# Antibody substitutions at the interface with an AlpA family regulator

The target was an AlpA family transcriptional regulator from Enterobacterales. The site was a largely helical surface with a short loop, rich in aliphatic and aromatic side chains, and the binder was an antibody Fv.

Target sequence: MVTSNQPPAQDYPTLEDSIMTKNISLLDNQLVDMRFITKLTGLTDKWFYKLIKDELFPKPIKLGRSSRWKKSEVELWLQQRIADSRGH

Starting design: VH: QVQLVQSGAEVKKPGSSVKVSCKASGGSIRHWLLHWVRQAPGQGLEWMGFIFVKFGAADYNQRFKGRVTITADESTSTAYMELSSLRSEDTAVYYCARLIRILFILSEDDYWGQGTLVTVSS VL: DIVMTQTPLSLSVTPGQPASISCRSSQSLLHILGYTMLHWYLQKPGQSPQLLIYFASKRASGVPDRFSGSGSGTDFTLKISRVEAEDVGVYYCMQTLEMPLTFGQGTKLEIK

Here is the predicted structure of the unmutated complex.
């Protein structure tokens, strides 16, 4: 079973796609850790923790001592950065 | 059309600090990652760090051990790199640059400033 | 840190002849979204670096088609099909997969 990953025309799902398929495919509720975020973006964990402190990145979900993020929220954050860079 | 214009050459004593400016013309730097790269005479390129201007968030090459500070003033479209506790080994040309975007599938032409020679001599 | 190793460090070429420069990375430069995060720059004498090739193989705007890039994973090549006098300078590969961004040592191209 796979989450809905791949609309053919876009590299990244939109927030609206996530909301419209909320029942998912519960598979779109996947959680990721900081290691995934740093691999996706090429930026460091320290950089992201600064953004989290300033409320400029999605808040983590605490599972004991571990921090996790909804994959969809991380991807939406990244899509906003892409849109901004394209002059939107 | 975007140009990055840097402040002029500087001669500094060991132990002092230098602050190099980098002004963008022809557009807003708000959404940029703006990088600093240096080149010692006859040597290769060394990445120093960057700032994401919108967030005021910088990160640095650990080789500088906290001696480098990168800031930006969005209202003047100007970024700054300050290097403290200067040594003779810090003699180099310092470049500001908008490098190709590494986080995104879109690639744009990158932009480099003209470079600023900083000479550290006793 | 990802170490970038260029060979040769110096290259002397007769005008009109081809040139080839190798870059090897200490780990794969393949991004999880499928892009190869390897770029080539030329620094002509007295000038700032200028982008030639991005994502291993794509030419930057205004770059003549005699320049081509290839490779994947850890091994990359920049080729110049016919070297011209304006091609002299130092060529650098650079990776942008992760911070710190790192460059190769440079390859100085001269006309003989």
């Amino acid at each position: 079973m796979v989450t809905s990953n791949q609309p053919p025309a876009q590299d990244y799902p939109t927030l609206e796609d996530s909301i419209m398929t909320k029942n998912i495919s519960l598979l779109d509720n996947q959680l990721v850790d900081m290691r995934f975020i740093t691999k996706l973006t090429g930026l460091t964990d320290k950089w992201f923790y600064k953004l989290i402190k300033d409320e400029l990145f999605p808040k983590p979900i605490k599972l004991g001592r571990s921090s996790r993020w909804k994959k969809s929220e991380v991807e939406l954050w990244l899509q906003q950065r892409i849109a901004d860079s394209r002059g939107h | 059309q975007v140009q990055l214009v840097q402040s002029g050459a500087e001669v500094k004593k060991p132990g002092s600090s230098v602050k190099v400016s980098c002004k963008a013309s022809g557009g807003s730097i708000r959404h940029w990652l703006l990088h600093w790269v240096r080149q010692a005479p006859g040597q290769g390129l060394e990445w120093m760090g960057f700032i994401f201007v919108k967030f005021g968030a910088a990160d640095y090459n650990q080789r500088f051990k906290g001696r480098v500070t990168i800031t930006a003033d969005e209202s003047t479209s100007t970024a700054y790199m300050e290097l403290s506790s200067l040594r003779s080994e810090d003699t180099a040309v310092y470049y500001c640059a908008r490098l190709i975007r590494i986080l995104f599938i879109l690639s744009e032409d990158d932009y480099w400033g003209q470079g600023t020679l900083v000479t550290v001599s006793s | 840190d990802i170490v970038m190793t260029q060979t040769p460090l110096s290259l002397s070429v007769t005008p009109g002849q081809p040139a080839s420069i190798s870059c090897r990375s200490s780990q794969s430069l393949l991004h999880i979204l499928g892009y190869t995060m390897l770029h080539w720059y030329l620094q002509k004498p007295g000038q700032s670096p200028q982008l030639l090739i991005y994502f291993a193989s794509k030419r930057a705007s205004g770059v003549p088609d005699r320049f081509s890039g290839s490779g994947s994973g850890t091994d990359f090549t920049l080729k110049i099909s016919r070297v011209e006098a304006e091609d002299v300078g130092v060529y650098y590969c650079m990776q942008t997969l992760e911070m710190p961004l790192t460059f190769g040592q440079g390859t100085k191209l001269e006309i003989k």

All structures and outcomes described here were computed, and binding was never measured. Numbering is sequential along each chain. Antibody residues are labelled heavy-chain or light-chain, and all other numbered residues belong to the target. Each variant was compared with the working design, the best obtained up to that point.

## 1. Heavy-chain F52Y and F55I

Heavy-chain Phe52 lay against target Trp47 and Arg81, and heavy-chain Phe55 against Leu51, Leu56, Trp77 and Arg81. Together, F52Y and F55I were strongly disfavored by the calculation. The complex could not be modelled reliably. The added hydroxyl or the lost ring may have disturbed this packing, but their effects were not separable.

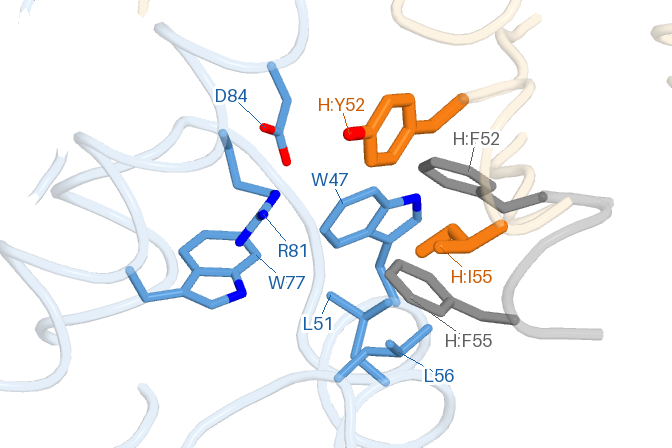
Heavy-chain F52Y and F55I, with old side chains in gray, new ones in orange, and target residues including Trp47, Trp77 and Arg81 in blue. Here and below, any dashes link polar atoms that lie close in one sampled model; the text follows the consensus of the predictions, so the two can differ.

## 2. Heavy-chain F52M and light-chain I32L

This variant replaced the heavy-chain ring touching target Trp47 and Arg81, along with the light-chain isoleucine touching Phe36 and Leu40. The calculation disfavored it by a wide margin and gave no dependable placement of the antibody. Both substitutions preserved hydrophobicity, which suggested that shape mattered at one position or both.

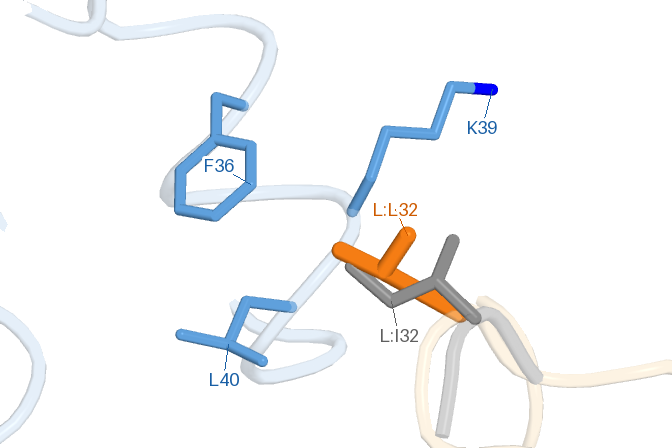
Light-chain I32L, overlaid on the earlier complex beside target Phe36, Lys39 and Leu40.

## 3. Heavy-chain R101H

Heavy-chain Arg101, in CDR-H3, had no consistent target contact. R101H was favored by the calculation and entered the working design.

The histidine rested on target Gly42, heavy-chain Phe55 reached Trp47, and heavy-chain Leu103 gained a backbone hydrogen bond to Ser85. Contact with Thr41 passed from that leucine to heavy-chain Ile102, while light-chain Met99 lost its backbone hydrogen bond with Gly42. Glycine leaves the main chain exposed, and a compact, mostly neutral ring may have fitted there better than a long, charged arginine.

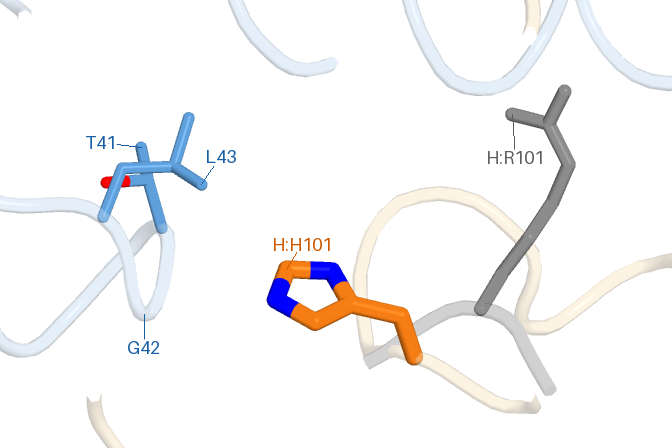
Heavy-chain R101H beside target Thr41, Gly42 and Leu43.

## 4. Light-chain T96A

Light-chain Thr96, in CDR-L3, made no persistent contact with the target. The calculation favored T96A, which was carried forward.

The alanine also lacked a stable contact, but CDR-H3 interactions shifted. Heavy-chain His101 exchanged its Gly42 packing for a hydrogen bond to the Thr41 backbone, and heavy-chain Leu103 gained Thr41 and Ile82. Heavy-chain Phe52 lost Arg81, and heavy-chain Ile102 lost Thr41. The benefit was presumably indirect, perhaps because a smaller side chain let neighboring loops settle differently.

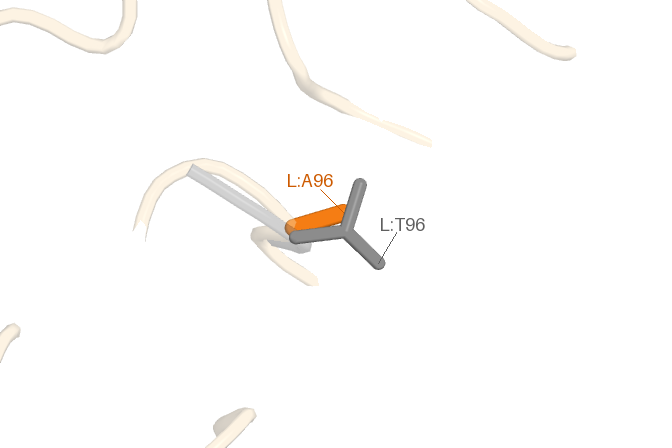
Light-chain T96A, with no target residue close enough to be drawn.

## 5. Heavy-chain L103F and F104H

In CDR-H3, heavy-chain Leu103 touched target Leu40, Thr41 and Ile82. Heavy-chain Phe104 lay against Leu78 and Arg81 and made a backbone hydrogen bond to Ser85. The combination of L103F and F104H was strongly favored, and this variant became the working design.

The new phenylalanine spanned Thr41, Leu43, Trp77, Leu78 and Arg81, with a backbone hydrogen bond to Ser85, whereas the histidine only grazed Ser85. Heavy-chain His31 gained Ser85, heavy-chain Phe52 regained Arg81, and heavy-chain His101 returned from Thr41 to Gly42. Placed one position earlier, a phenyl ring probably filled the hydrophobic space between the target's loop and helix more completely. Neither substitution was tested alone, so the credit belonged to the pair.

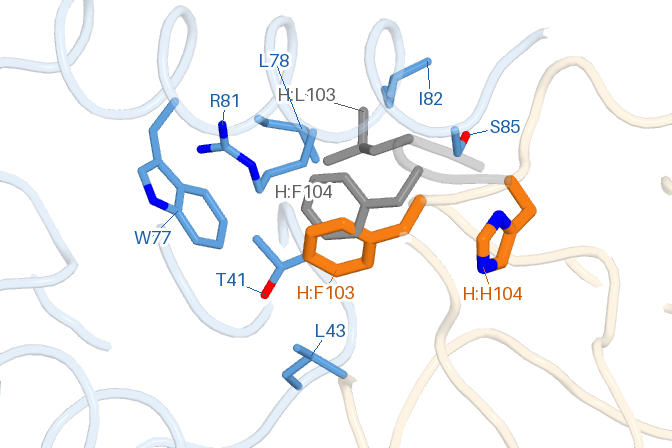
Heavy-chain L103F and F104H among target Thr41, Leu43, Trp77, Leu78, Arg81 and Ser85.

## 6. Light-chain L33F

Light-chain Leu33, in CDR-L1, contacted target Ile19 and Leu40. L33F was neither favored nor disfavored, and the leucine stayed. The ring kept Leu40 and traded Ile19 for Leu78, while light-chain His31 lost its hydrogen bond to the Lys39 backbone. Gains and losses apparently balanced.

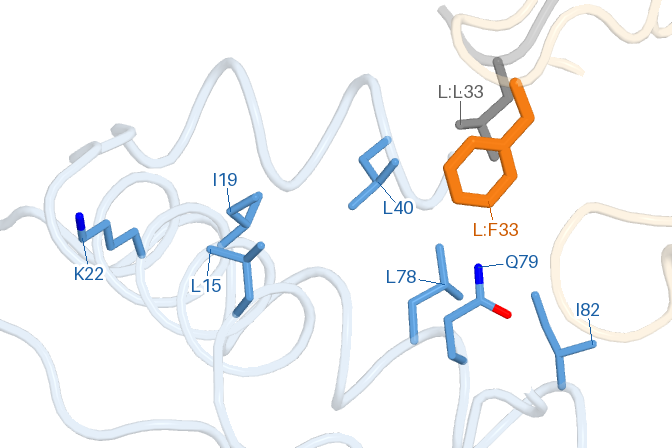
Light-chain L33F near target Ile19, Leu40 and Leu78.

## 7. Heavy-chain I102V

Heavy-chain Ile102, in CDR-H3, sat against target Thr41 and Leu78. The calculation was essentially indifferent to I102V, which was not adopted. Valine maintained both contacts, suggesting that a compact, branched side chain sufficed without isoleucine's extra carbon.

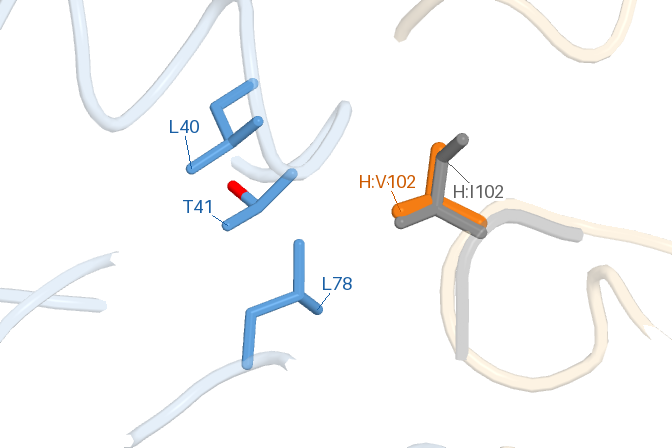
Heavy-chain I102V with target Leu40, Thr41 and Leu78.

## 8. Heavy-chain I102W

I102W put an indole ring where the same isoleucine met target Thr41 and Leu78. This variant was disfavored and set aside. Tryptophan kept Leu78, reached Leu15 and hydrogen-bonded to the Leu40 backbone. However, both this position and heavy-chain Phe103 lost Thr41, and heavy-chain His101 lost Gly42. The bulk may have displaced CDR-H3 from the target loop, outweighing the new contacts.

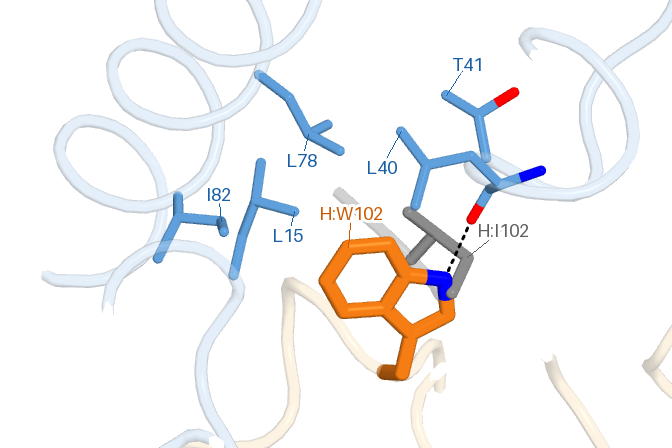
Heavy-chain I102W near target Leu15, Leu40, Thr41 and Leu78.

## 9. Heavy-chain F50V and F55E

In CDR-H2, heavy-chain Phe50 covered target Leu43 and Trp47, while heavy-chain Phe55 met Trp47, Leu51, Leu56, Trp77 and Arg81. The calculation strongly disfavored F50V with F55E, so both rings remained. Valine made no lasting contact, and glutamate retained only Leu56, forming no salt bridge with Arg81. Lost aromatic packing and a charge in a hydrophobic patch were both plausible causes.

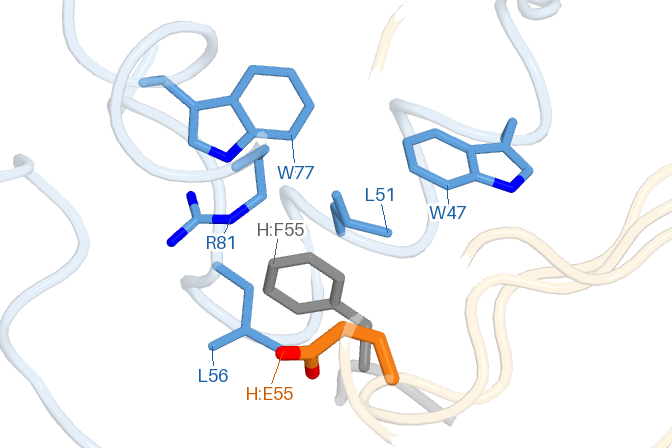
Heavy-chain F55E with target Trp47, Leu51, Leu56, Trp77 and Arg81.

## 10. Light-chain L97Y

Light-chain Leu97, in CDR-L3, only brushed target Gly42. L97Y left the prediction about the same and was not retained. Tyrosine's contact with Gly42 was equally marginal, as might be expected at the rim of an interface.

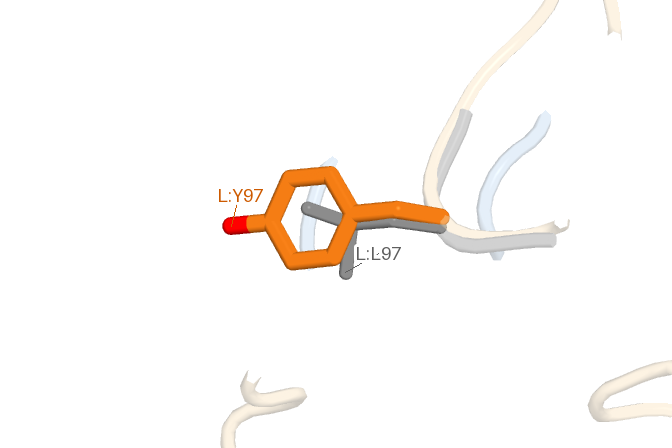
Light-chain L97Y, with no target residue near enough to be shown.

## 11. Heavy-chain F55Q

F55Q alone placed a neutral amide where heavy-chain Phe55 met target Trp47, Leu51, Leu56, Trp77 and Arg81. It was disfavored by the calculation and dropped. Glutamine held only Leu56, and heavy-chain Phe103 lost Thr41 and Leu43. Because a penalty arose without any added charge, this patch appeared to prefer a broad, nonpolar side chain.

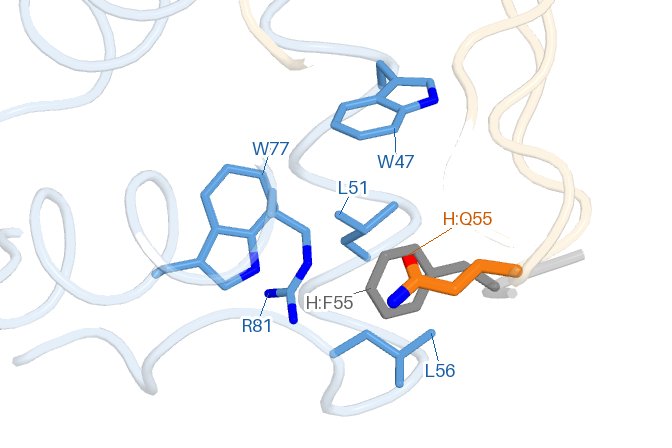
Heavy-chain F55Q among target Trp47, Leu51, Leu56, Trp77 and Arg81.

## 12. Heavy-chain S28T

Heavy-chain Ser28, in CDR-H1, made glancing contact with the target's terminal His88. The calculation showed no clear preference for S28T, and the serine was kept. Threonine had no regular target partner, suggesting that this peripheral position contributed little.

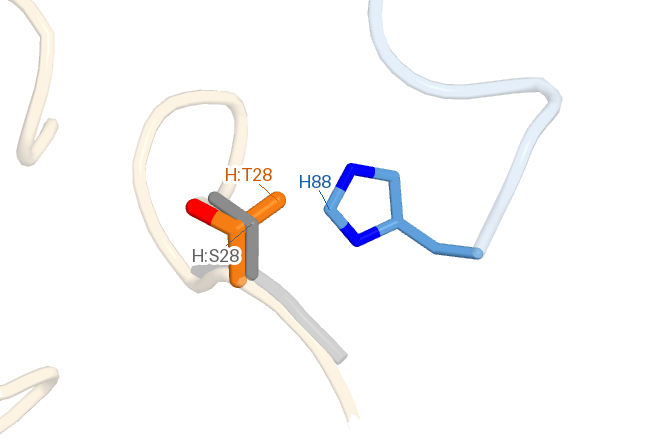
Heavy-chain S28T beside target His88.

## 13. Heavy-chain I102F

I102F introduced a phenyl ring at heavy-chain Ile102, which contacted target Thr41 and Leu78. The calculation disfavored it, leaving the working design unchanged. The ring touched Leu40 and Thr41 but gave up Leu78. As with tryptophan, heavy-chain His101 lost Gly42 and heavy-chain Phe103 lost Thr41. A new hydrogen bond from heavy-chain His104 to Ser85 evidently did not compensate. Since valine was tolerated, aromatic bulk was the likely problem.

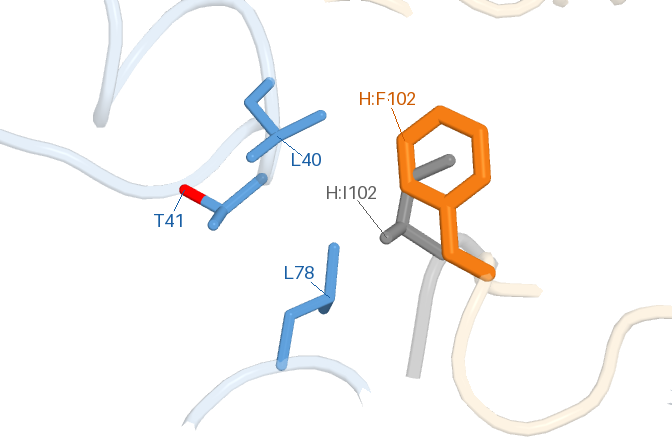
Heavy-chain I102F with target Leu40, Thr41 and Leu78.

## 14. Light-chain I32N

Light-chain Ile32, in CDR-L1, rested against target Phe36 and Leu40. I32N was strongly disfavored and discarded. No reliable complex emerged, so new contacts could not be assigned. Asparagine is polar and only somewhat smaller than isoleucine, which pointed to the loss of an important hydrophobic anchor.

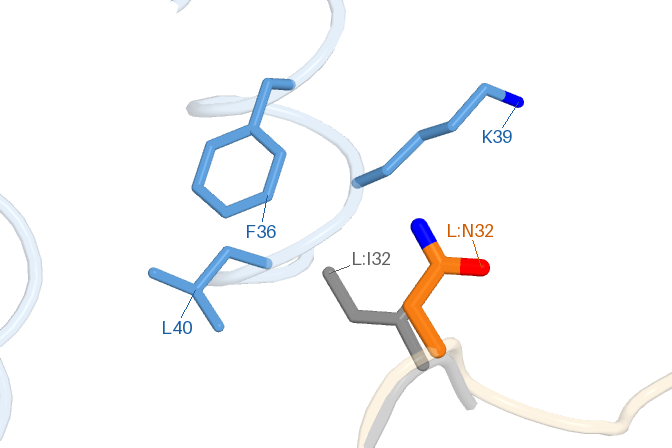
Light-chain I32N, overlaid on the earlier complex near target Phe36, Lys39 and Leu40.

## 15. Heavy-chain F50G

F50G removed the heavy-chain side chain that covered target Leu43 and Trp47. The calculation disfavored the variant, and the phenylalanine stayed. Glycine scarcely reached Trp47 and no longer touched Leu43, while heavy-chain His31 lost Ser85. Removing the ring probably left a gap and may have loosened the backbone.

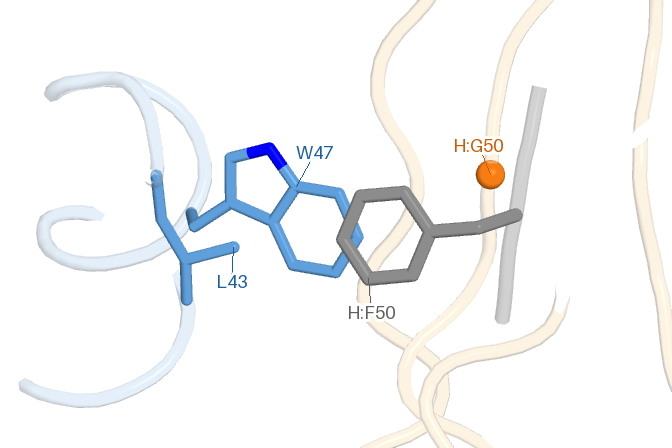
Heavy-chain F50G beside target Leu43 and Trp47.

## The final design and the target's preferences

The best design was variant 5, carrying heavy-chain R101H, L103F and F104H together with light-chain T96A. The calculation strongly favored it over the start and modelled its interface with confidence.

Final design: VH: QVQLVQSGAEVKKPGSSVKVSCKASGGSIRHWLLHWVRQAPGQGLEWMGFIFVKFGAADYNQRFKGRVTITADESTSTAYMELSSLRSEDTAVYYCARLIHIFHILSEDDYWGQGTLVTVSS VL: DIVMTQTPLSLSVTPGQPASISCRSSQSLLHILGYTMLHWYLQKPGQSPQLLIYFASKRASGVPDRFSGSGSGTDFTLKISRVEAEDVGVYYCMQALEMPLTFGQGTKLEIK

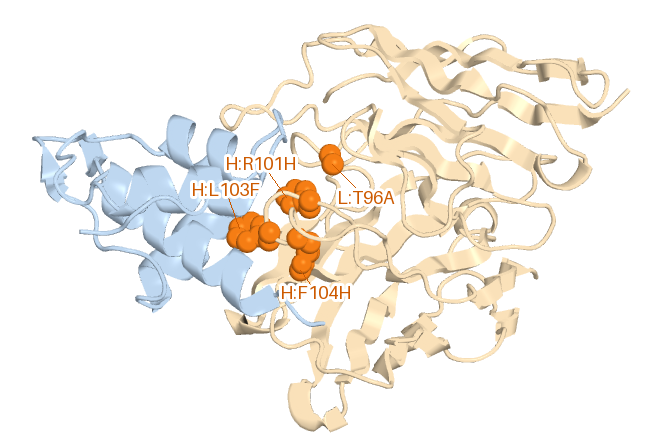
The whole final complex, with the target in pale blue, the antibody in pale orange, and side chains that differ from the start as orange spheres.

The predictions favored hydrophobic coverage of three areas. Heavy-chain Phe50, heavy-chain Phe52 and heavy-chain Phe55 gathered around target Trp47, although the second of these was never changed alone. Heavy-chain Phe103, introduced with heavy-chain His104, bridged Thr41 and Leu43 to Trp77, Leu78 and Arg81. Light-chain Ile32 supplied an aliphatic contact with Phe36 and Leu40.

Around these anchors, the predictions preferred histidine over arginine at heavy-chain position 101, isoleucine or valine at heavy-chain position 102, and alanine over threonine at light-chain position 96. Substitutions at the rim made little difference. The calculation argued against removing the CDR-H2 rings, placing polar residues at heavy-chain position 55 or light-chain position 32, and adding aromatic bulk at heavy-chain position 102.